# Substitutions in a minibinder against an HxlR-type domain

The target was a bacterial HxlR-type helix-turn-helix protein, possibly a single domain of it.

Target sequence: MSTSNNRHIPEELNNAINMIGDAWILCIISNLGNSSMRFNEIQRSISGINPTTLADRLKKLEKEQIVIRKEETLDKISVVYELTKKGRGILPIINEIAKFAEKYYKSELKSG

Starting binder, 63 residues with three helices: NLKRPVSKDEQQYANLLGFAARNMAEATGSPEYKEIYELYEKFKEDPILENYRKLRKKAREVL

Predicted complex (target, then binder):
């Protein structure tokens, strides 16, 4: 038997990595924050995302119970998306990614 | 040229900093994160290199 170098990643960690490792998912989560947003509001807030990609990612987030889809009480036509308690747990992780990037990936912006 | 519009990459990074700062200010009440977010709001009004640099400078001091 080889050493532990080739051990399988625990399923719980692997699931978290697969969710966090998708840039569109992180953008959606960060944009939502503590807000309620309609589909078109989310799309406009994320530069470059097309509606097919946004719809696909929102479906995945719903399935994972990271996002909930709600109908507004007085307007049955209006649908909003919000983070769940589980989804809000990802926001500090996004902050740590920003800390890492700002500390270690100093791009062309050295003056200042 | 501090007045040049930011690039696509600079815009995306500014959005990361701004959204992260907003979310952490709301979660913690921290005035330091609120300051970053306020600079992001000003950046959105006029997304030029000068304002991007002001945002990045504050983020570097806080983060």
């Amino acid at each position: 038997m080889s050493t532990s170098n080739n051990r399988h990643i625990p399923e719980e960690l692997n699931n978290a990595i697969n969710m966090i490792g998708d840039a569109w998912i992180l953008c959606i989560i960060s944009n939502l924050g503590n807000s309620s947003m309609r589909f078109n509001e989310i799309q406009r807030s994320i530069s470059g995302i097309n509606p097919t990609t946004l719809a696909d990612r929102l479906k995945k987030l719903e399935k994972e119970q990271i996002v909930i889809r709600k109908e507004e009480t007085l307007d049955k036509i209006s649908v909003v998306y919000e983070l769940t308690k589980k989804g809000r747990g990802i926001l500090p992780i996004i902050n740590e990614i920003a800390k890492f990037a700002e500390k270690y990936y100093k791009s062309e912006l050295k003056s200042g | 040229n501090l007045k040049r519009p930011v690039s696509k990459d600079e815009q995306q990074y500014a959005n990361l900093l701004g959204f992260a700062a907003r979310n952490m200010a709301e979660a913690t009440g921290s005035p330091e994160y609120k300051e970053i977010y306020e600079l992001y709001e000003k950046f959105k009004e006029d997304p030029i290199l000068e304002n991007y640099r002001k945002l990045r400078k504050k983020a570097r001091e806080v983060l």

The target's site was mostly helical, drawing on the stretches from Ala23 to Ser35, Arg44 to Gly48 and Leu91 to Gly112. All structures and binding effects described here were computed, and none was measured at the bench.

## The binder's helices and C-terminal end

Round 1 tried Arg22His in binder helix 1. The starting design, the first reference, could not be placed reliably on the target, so none of its residues had assignable partners. Per the model, binding moved downward. The variant was also unplaced, leaving the loss unexplained.

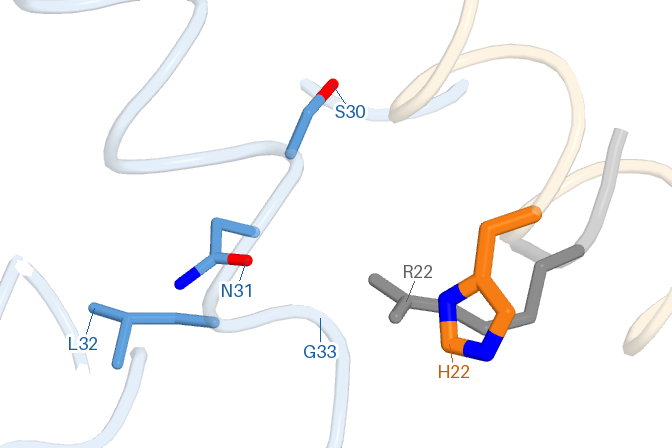
Arg22His beside target Ser30, Asn31 and Gly33, with the old side chain gray, the new one orange and target residues blue. Throughout, dashed lines are the polar contacts of just the one model drawn; the text counts only contacts that most of the models share.

Round 2 enlarged a helix 1 methyl group with Ala20Phe. Taken alone, the variant was predicted to bind less tightly than the reference. No dependable arrangement emerged to show why.

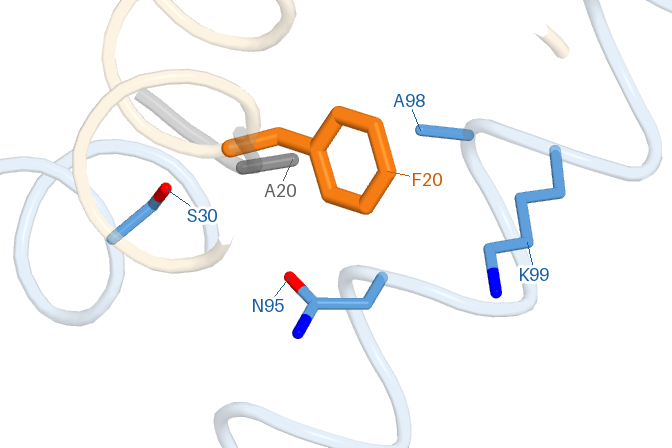
Ala20Phe with target Ser30, Asn95, Ala98 and Lys99.

Round 3, Tyr33Gln, exchanged an aromatic ring in helix 2 for an amide. On a quick computed pass it seemed binding-neutral. Placement stayed uncertain, and Tyr33 was retained.

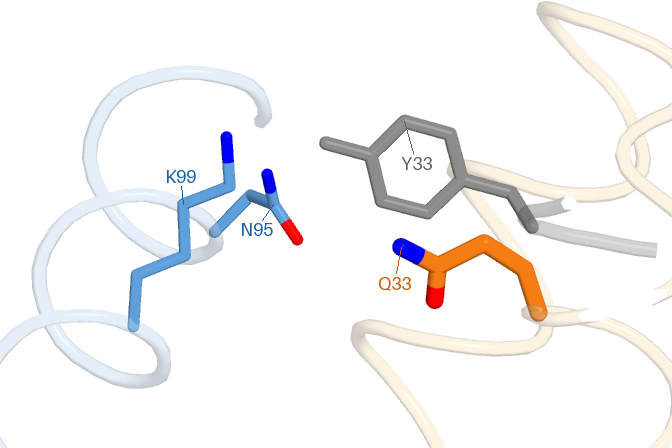
Tyr33Gln with target Asn95 and Lys99.

Round 4 removed a helix 1 ring through Tyr13Ala. With this substitution, the complex was expected to be about as stable as before. Lacking a settled interface, the result said little about the tyrosine, which stayed.

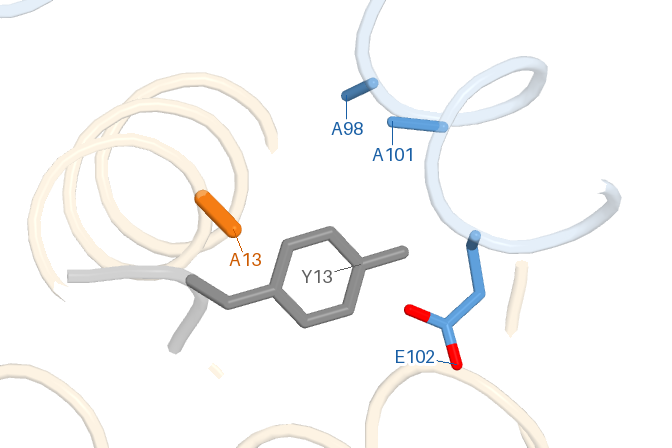
Tyr13Ala with target Ala98, Ala101 and Glu102.

Round 5 changed helices 1 and 3 with Leu16Met/Arg60Tyr. Afterward, the binder was predicted to hold more loosely. Its position remained unresolved, and neither substitution could be singled out.

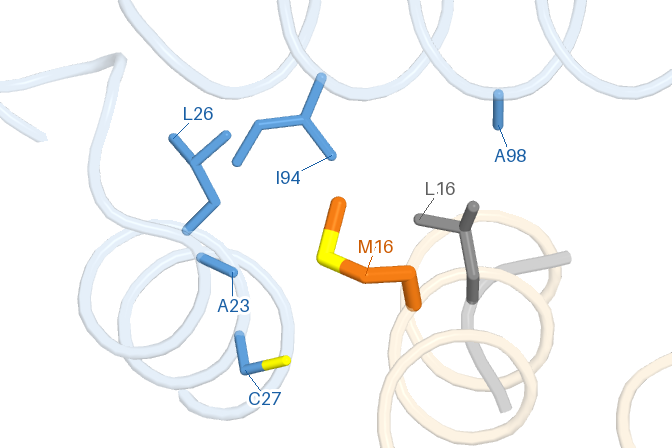
Leu16Met with target Leu26, Cys27, Ile94 and Ala98.

Round 6, Leu63Asn, made the binder's last residue polar. Modelled binding moved neither up nor down. The complex was still poorly defined, and Leu63 stayed.

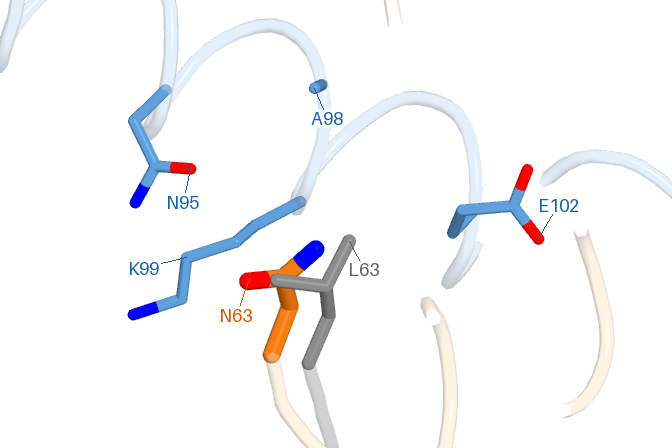
Leu63Asn with target Asn95, Ala98, Lys99 and Glu102.

Round 7, Arg56Tyr, replaced a positive charge in helix 3 with an aromatic ring. On its own, this variant was predicted to bind less tightly than the reference. The charge may have mattered, but no reliable contacts could confirm this.

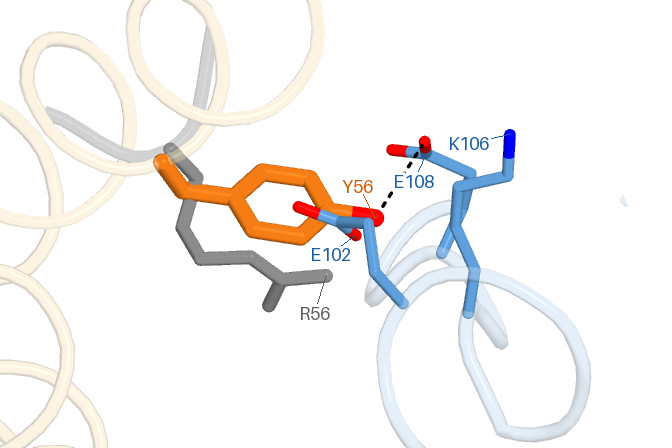
Arg56Tyr with target Glu102, Lys106 and Glu108, the old binder overlaid on the new pose.

Round 8 put Ala59Asn into helix 3. In the calculation it seemed to hurt binding. There was no trustworthy interface to inspect, though asparagine suits helices less well than alanine and might have unsettled this one.

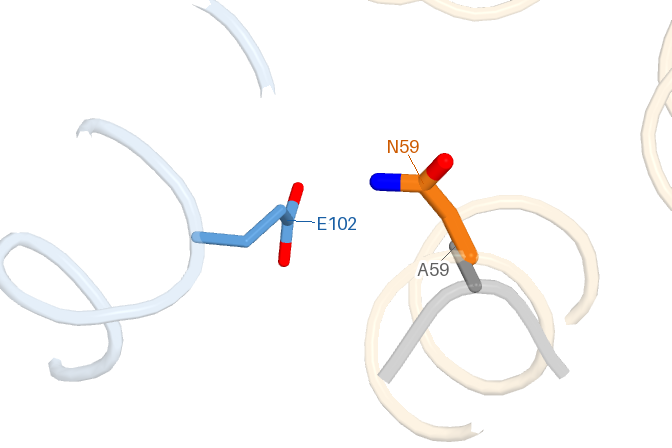
Ala59Asn with target Glu102.

Round 9 returned to helix 1 with Ala20Trp. Given the tryptophan, the modelled complex was about as stable as before, and Ala20 stayed. The binder again lacked a clear position. Since the smaller phenylalanine had hurt here, size alone did not explain the two results.

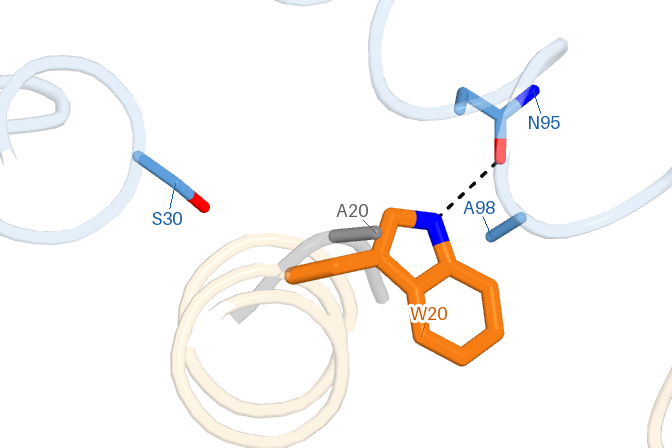
Ala20Trp with target Ser30, Asn95 and Ala98.

Round 10 enlarged the neighboring aromatic side chain through Phe19Trp. After this, the binder was expected to bind more loosely. Its placement was too uncertain to supply a reason.

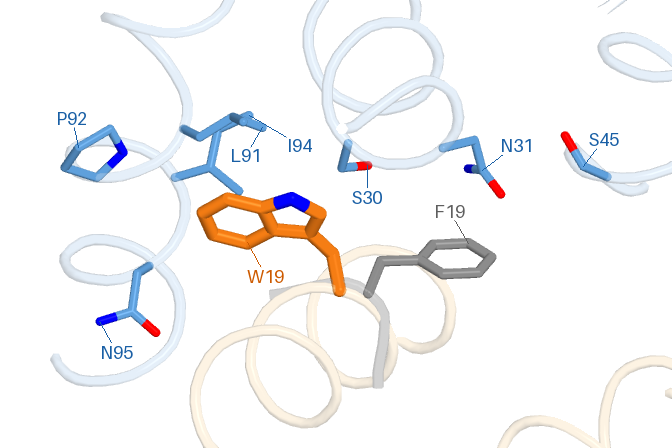
Phe19Trp with target Ser30, Asn31, Leu91 and Ile94.

Round 11, Arg53Glu/Arg56Lys, reversed one helix 3 charge and conserved another. According to the model, binding stayed about level. No partners could be assigned to either residue, and the starting design remained the reference.

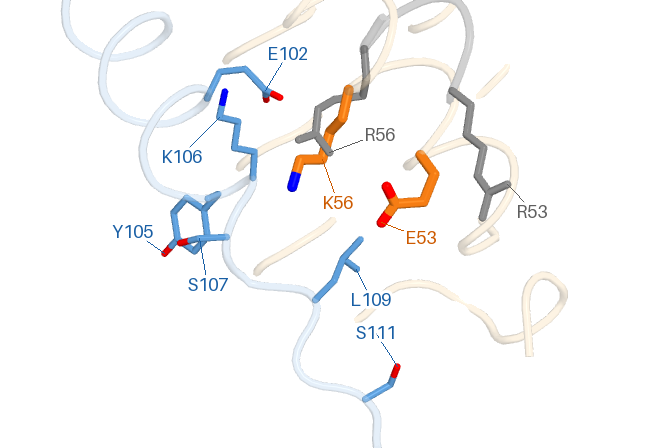
Arg53Glu/Arg56Lys with target Glu102, Tyr105, Leu109 and Ser111.

## Along binder helix 1

Round 12, Glu10Asp, shortened an acidic side chain that had no assignable partner. Taken alone, the variant was predicted to bind more tightly, and it became the reference. The binder now took a defined position, with Asp10 forming a salt bridge to target Lys106. Because the charge was unchanged, the shorter reach may have placed the carboxylate better, although one contact hardly explained the whole interface settling.

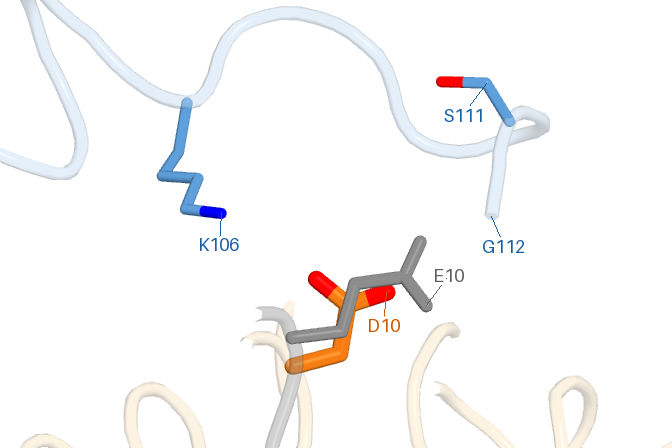
Glu10Asp with target Lys106, Ser111 and Gly112.

Round 13 tried Phe19Met, where the binder's ring had rested against target Ser30 and Asn31. A quick look at the prediction suggested that it helped binding, and it was carried forward. Met19 lay against the same two residues. A flexible, unbranched chain may fit this polar stretch of helix better than a rigid ring, which would also agree with the earlier loss from tryptophan.

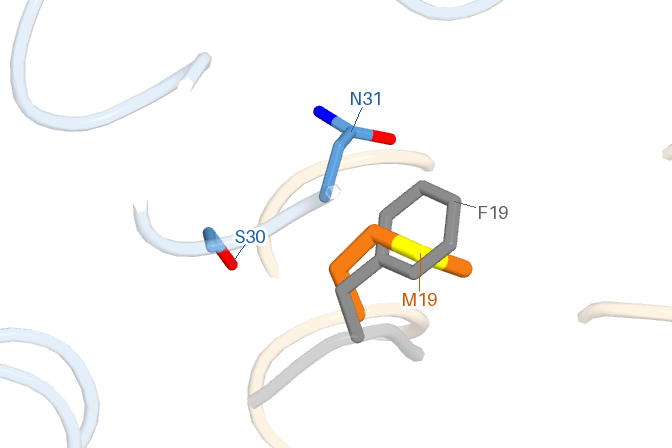
Phe19Met with target Ser30 and Asn31.

Round 14 combined Leu2Pro/Gln12Leu. Binder Leu2, in a loop, had no lasting contact with the target, while Gln12 hydrogen-bonded to the backbone of target Ser47. With both substitutions, the complex was computed to be more stable, and the pair entered the reference.

Pro2 also lacked a steady partner, but Leu12 nestled against target Trp24 and Cys27. Binder Asn15 gained hydrogen bonds to target Asn31 and the Ser45 backbone, and binder Leu16 shifted from target Ala98 to Ile94. Covering a hydrophobic patch with leucine was a plausible source of the gain, but neither substitution was tested separately.

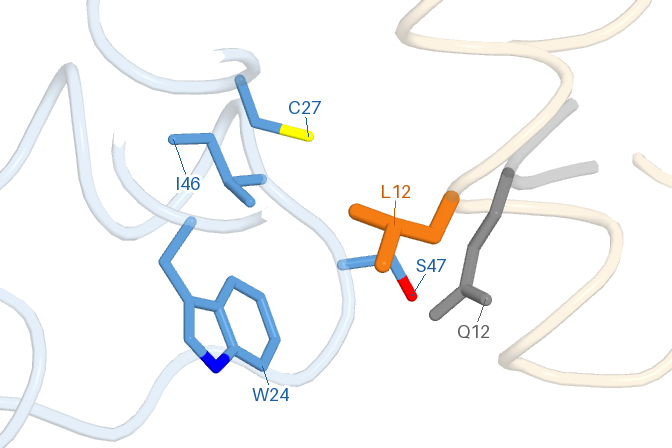
Gln12Leu with target Trp24, Cys27, Ile46 and Ser47.

Round 15 replaced two amides with hydrophobic side chains through Gln11Met/Asn23Leu. Binder Gln11 had only grazed target Ser47, whereas Asn23 hydrogen-bonded to the target's Ser30 backbone and leaned on its Leu91. Afterward, the binder was predicted to bind far more loosely, and the pair was dropped. The variant could no longer be placed reliably. Leucine's side chain cannot make the Asn23 hydrogen bond, so an anchor may have been lost, though Met11 could have shared the blame.

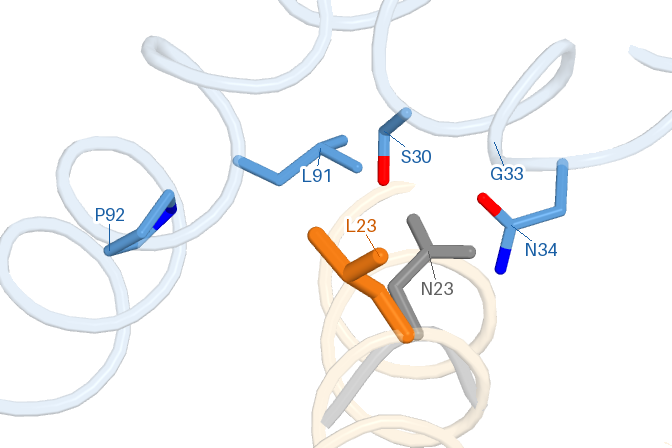
Asn23Leu with target Ser30, Asn34 and Leu91, the variant overlaid on the earlier design's pose.

Round 16 tested Tyr13Asn/Ala20Ile. Binder Tyr13 had covered target Ala101 and Glu102 and hydrogen-bonded to the latter, while the Ala20 backbone hydrogen-bonded to target Ser30. Per the model, binding moved sharply downward, and the reference stood.

Asn13 found no consistent partner, and Ile20 pressed against target Ile94 and Asn95. Binder Arg60 gained packing with target Leu109, but binder Leu16, Asn23 and Tyr33 lost theirs with target Ile94, Leu91 and Asn95, respectively. The missing ring or the branched isoleucine could have disturbed the fit. The neutral Tyr13Ala and Ala20Trp results could not decide this, since both came before the interface was defined.

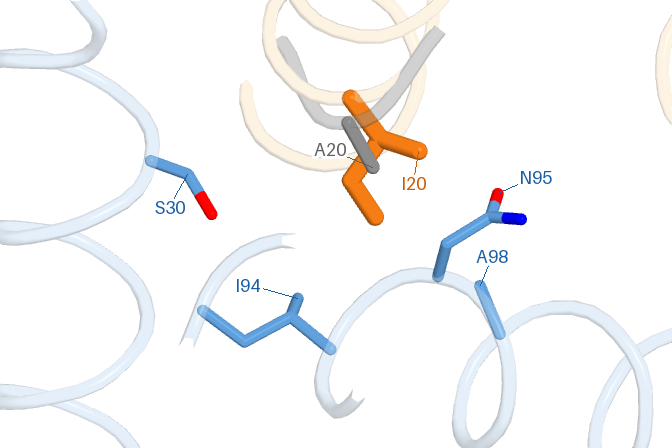
Ala20Ile with target Ser30, Ile94, Asn95 and Ala98.

## Binder helices 2 and 3 beside target Asn95 and Glu102

Round 17 tried Arg56Lys by itself. Binder Arg56 had formed a salt bridge with target Glu102. In isolation, the variant was predicted to bind about as tightly as the reference, and Arg56 was retained.

Lys56 kept the salt bridge and also lay against Glu102. Binder Leu16 picked up target Leu26 and Cys27, and binder Arg60 hydrogen-bonded to the Glu102 backbone, without net benefit. With lysine tolerated in both its rounds and tyrosine disfavored, positive charge seemed to be what position 56 needed.

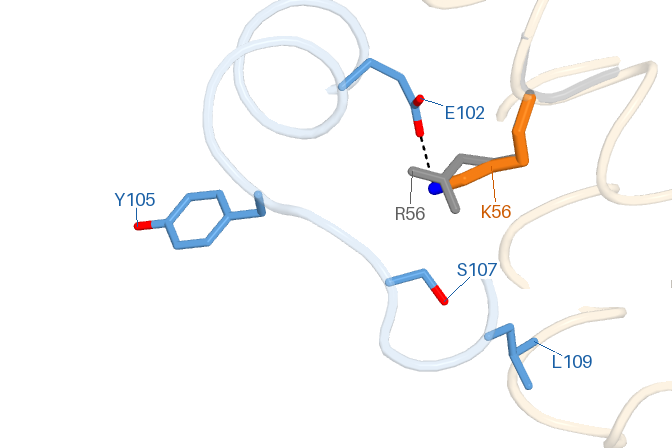
Arg56Lys with target Glu102, Tyr105 and Leu109.

Round 18 introduced Tyr33Leu in helix 2, where the tyrosine had both touched and hydrogen-bonded to target Asn95. On a computed pass it seemed to help binding, and it became the reference.

Leu33 itself made no lasting target contact. Binder Leu16 gained packing with target Leu26 and Cys27, as did binder Arg53 with target Ser111. Meanwhile binder Asn23 left target Leu91, binder Glu26 lost its hydrogen bond to target Asn34, and binder Arg60 lost its salt bridge to target Glu102. These trades did not clearly explain the gain. Leucine may have altered the binder's internal packing and so its seating, a benefit that polar glutamine had not shown in the starting design.

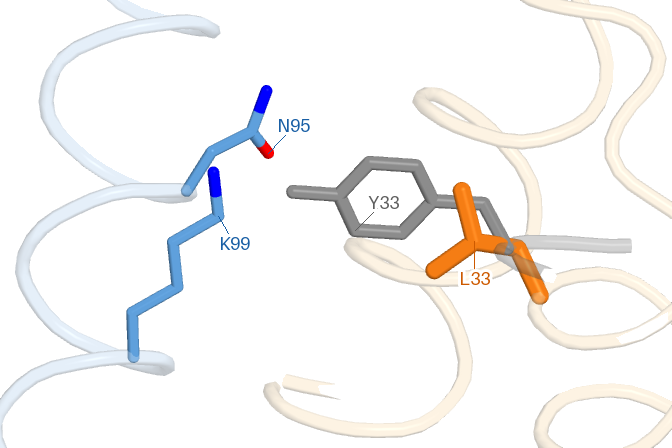
Tyr33Leu with target Asn95 and Lys99.

## The whole interface

The best design carried Leu2Pro/Glu10Asp/Gln12Leu/Phe19Met/Tyr33Leu. It was predicted to bind far better than the start, through a confidently modelled interface.

Final binder sequence: NPKRPVSKDDQLYANLLGMAARNMAEATGSPELKEIYELYEKFKEDPILENYRKLRKKAREVL

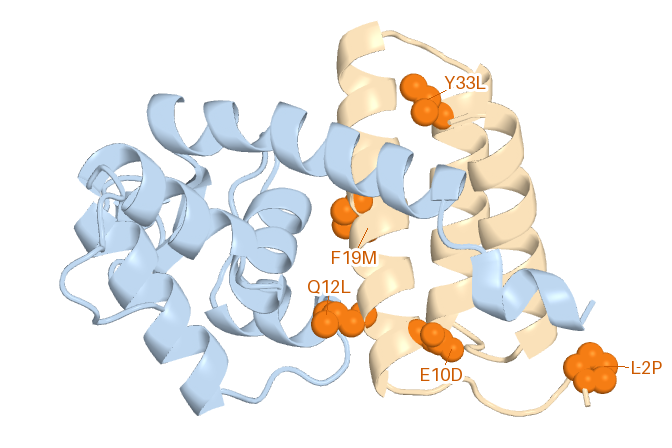
The final complex, with the target pale blue, the binder pale orange and side chains that differ from the start as orange spheres.

The predictions favored an interface carried mainly by binder helix 1. Its hydrophobic side chains covered the target's helices: Leu12 on Trp24 and Cys27, Leu16 on Leu26, Cys27 and Ile94, and a flexible Met19 on Ser30 and Asn31. Binder Tyr13 and Leu17 lay against target Glu102, and binder Met24 against target Asn95. Polar groups flanked these, with binder Gln11, Asn15, Arg22, Asn23 and the Ala20 backbone hydrogen-bonding around target Ser30, Asn31, Ser45 and Ser47.

Helix 3 supplied positive charge at position 56 for target Glu102, where arginine and lysine were predicted to serve about equally, and Arg53 for target Ser111. Binder Arg60 sat near the like-charged target Lys106, a possible weak point. The predictions also preferred aspartate at position 10 and leucine at 33, although neither was among the final contacts.

They disfavored aromatic rings at binder position 19 and, in the starting design, His22, Phe20, Tyr56, Asn59 and Leu16Met/Arg60Tyr. The largest predicted losses came from Gln11Met/Asn23Leu and Tyr13Asn/Ala20Ile, which argued for keeping amides at 11 and 23, tyrosine at 13 and alanine at 20.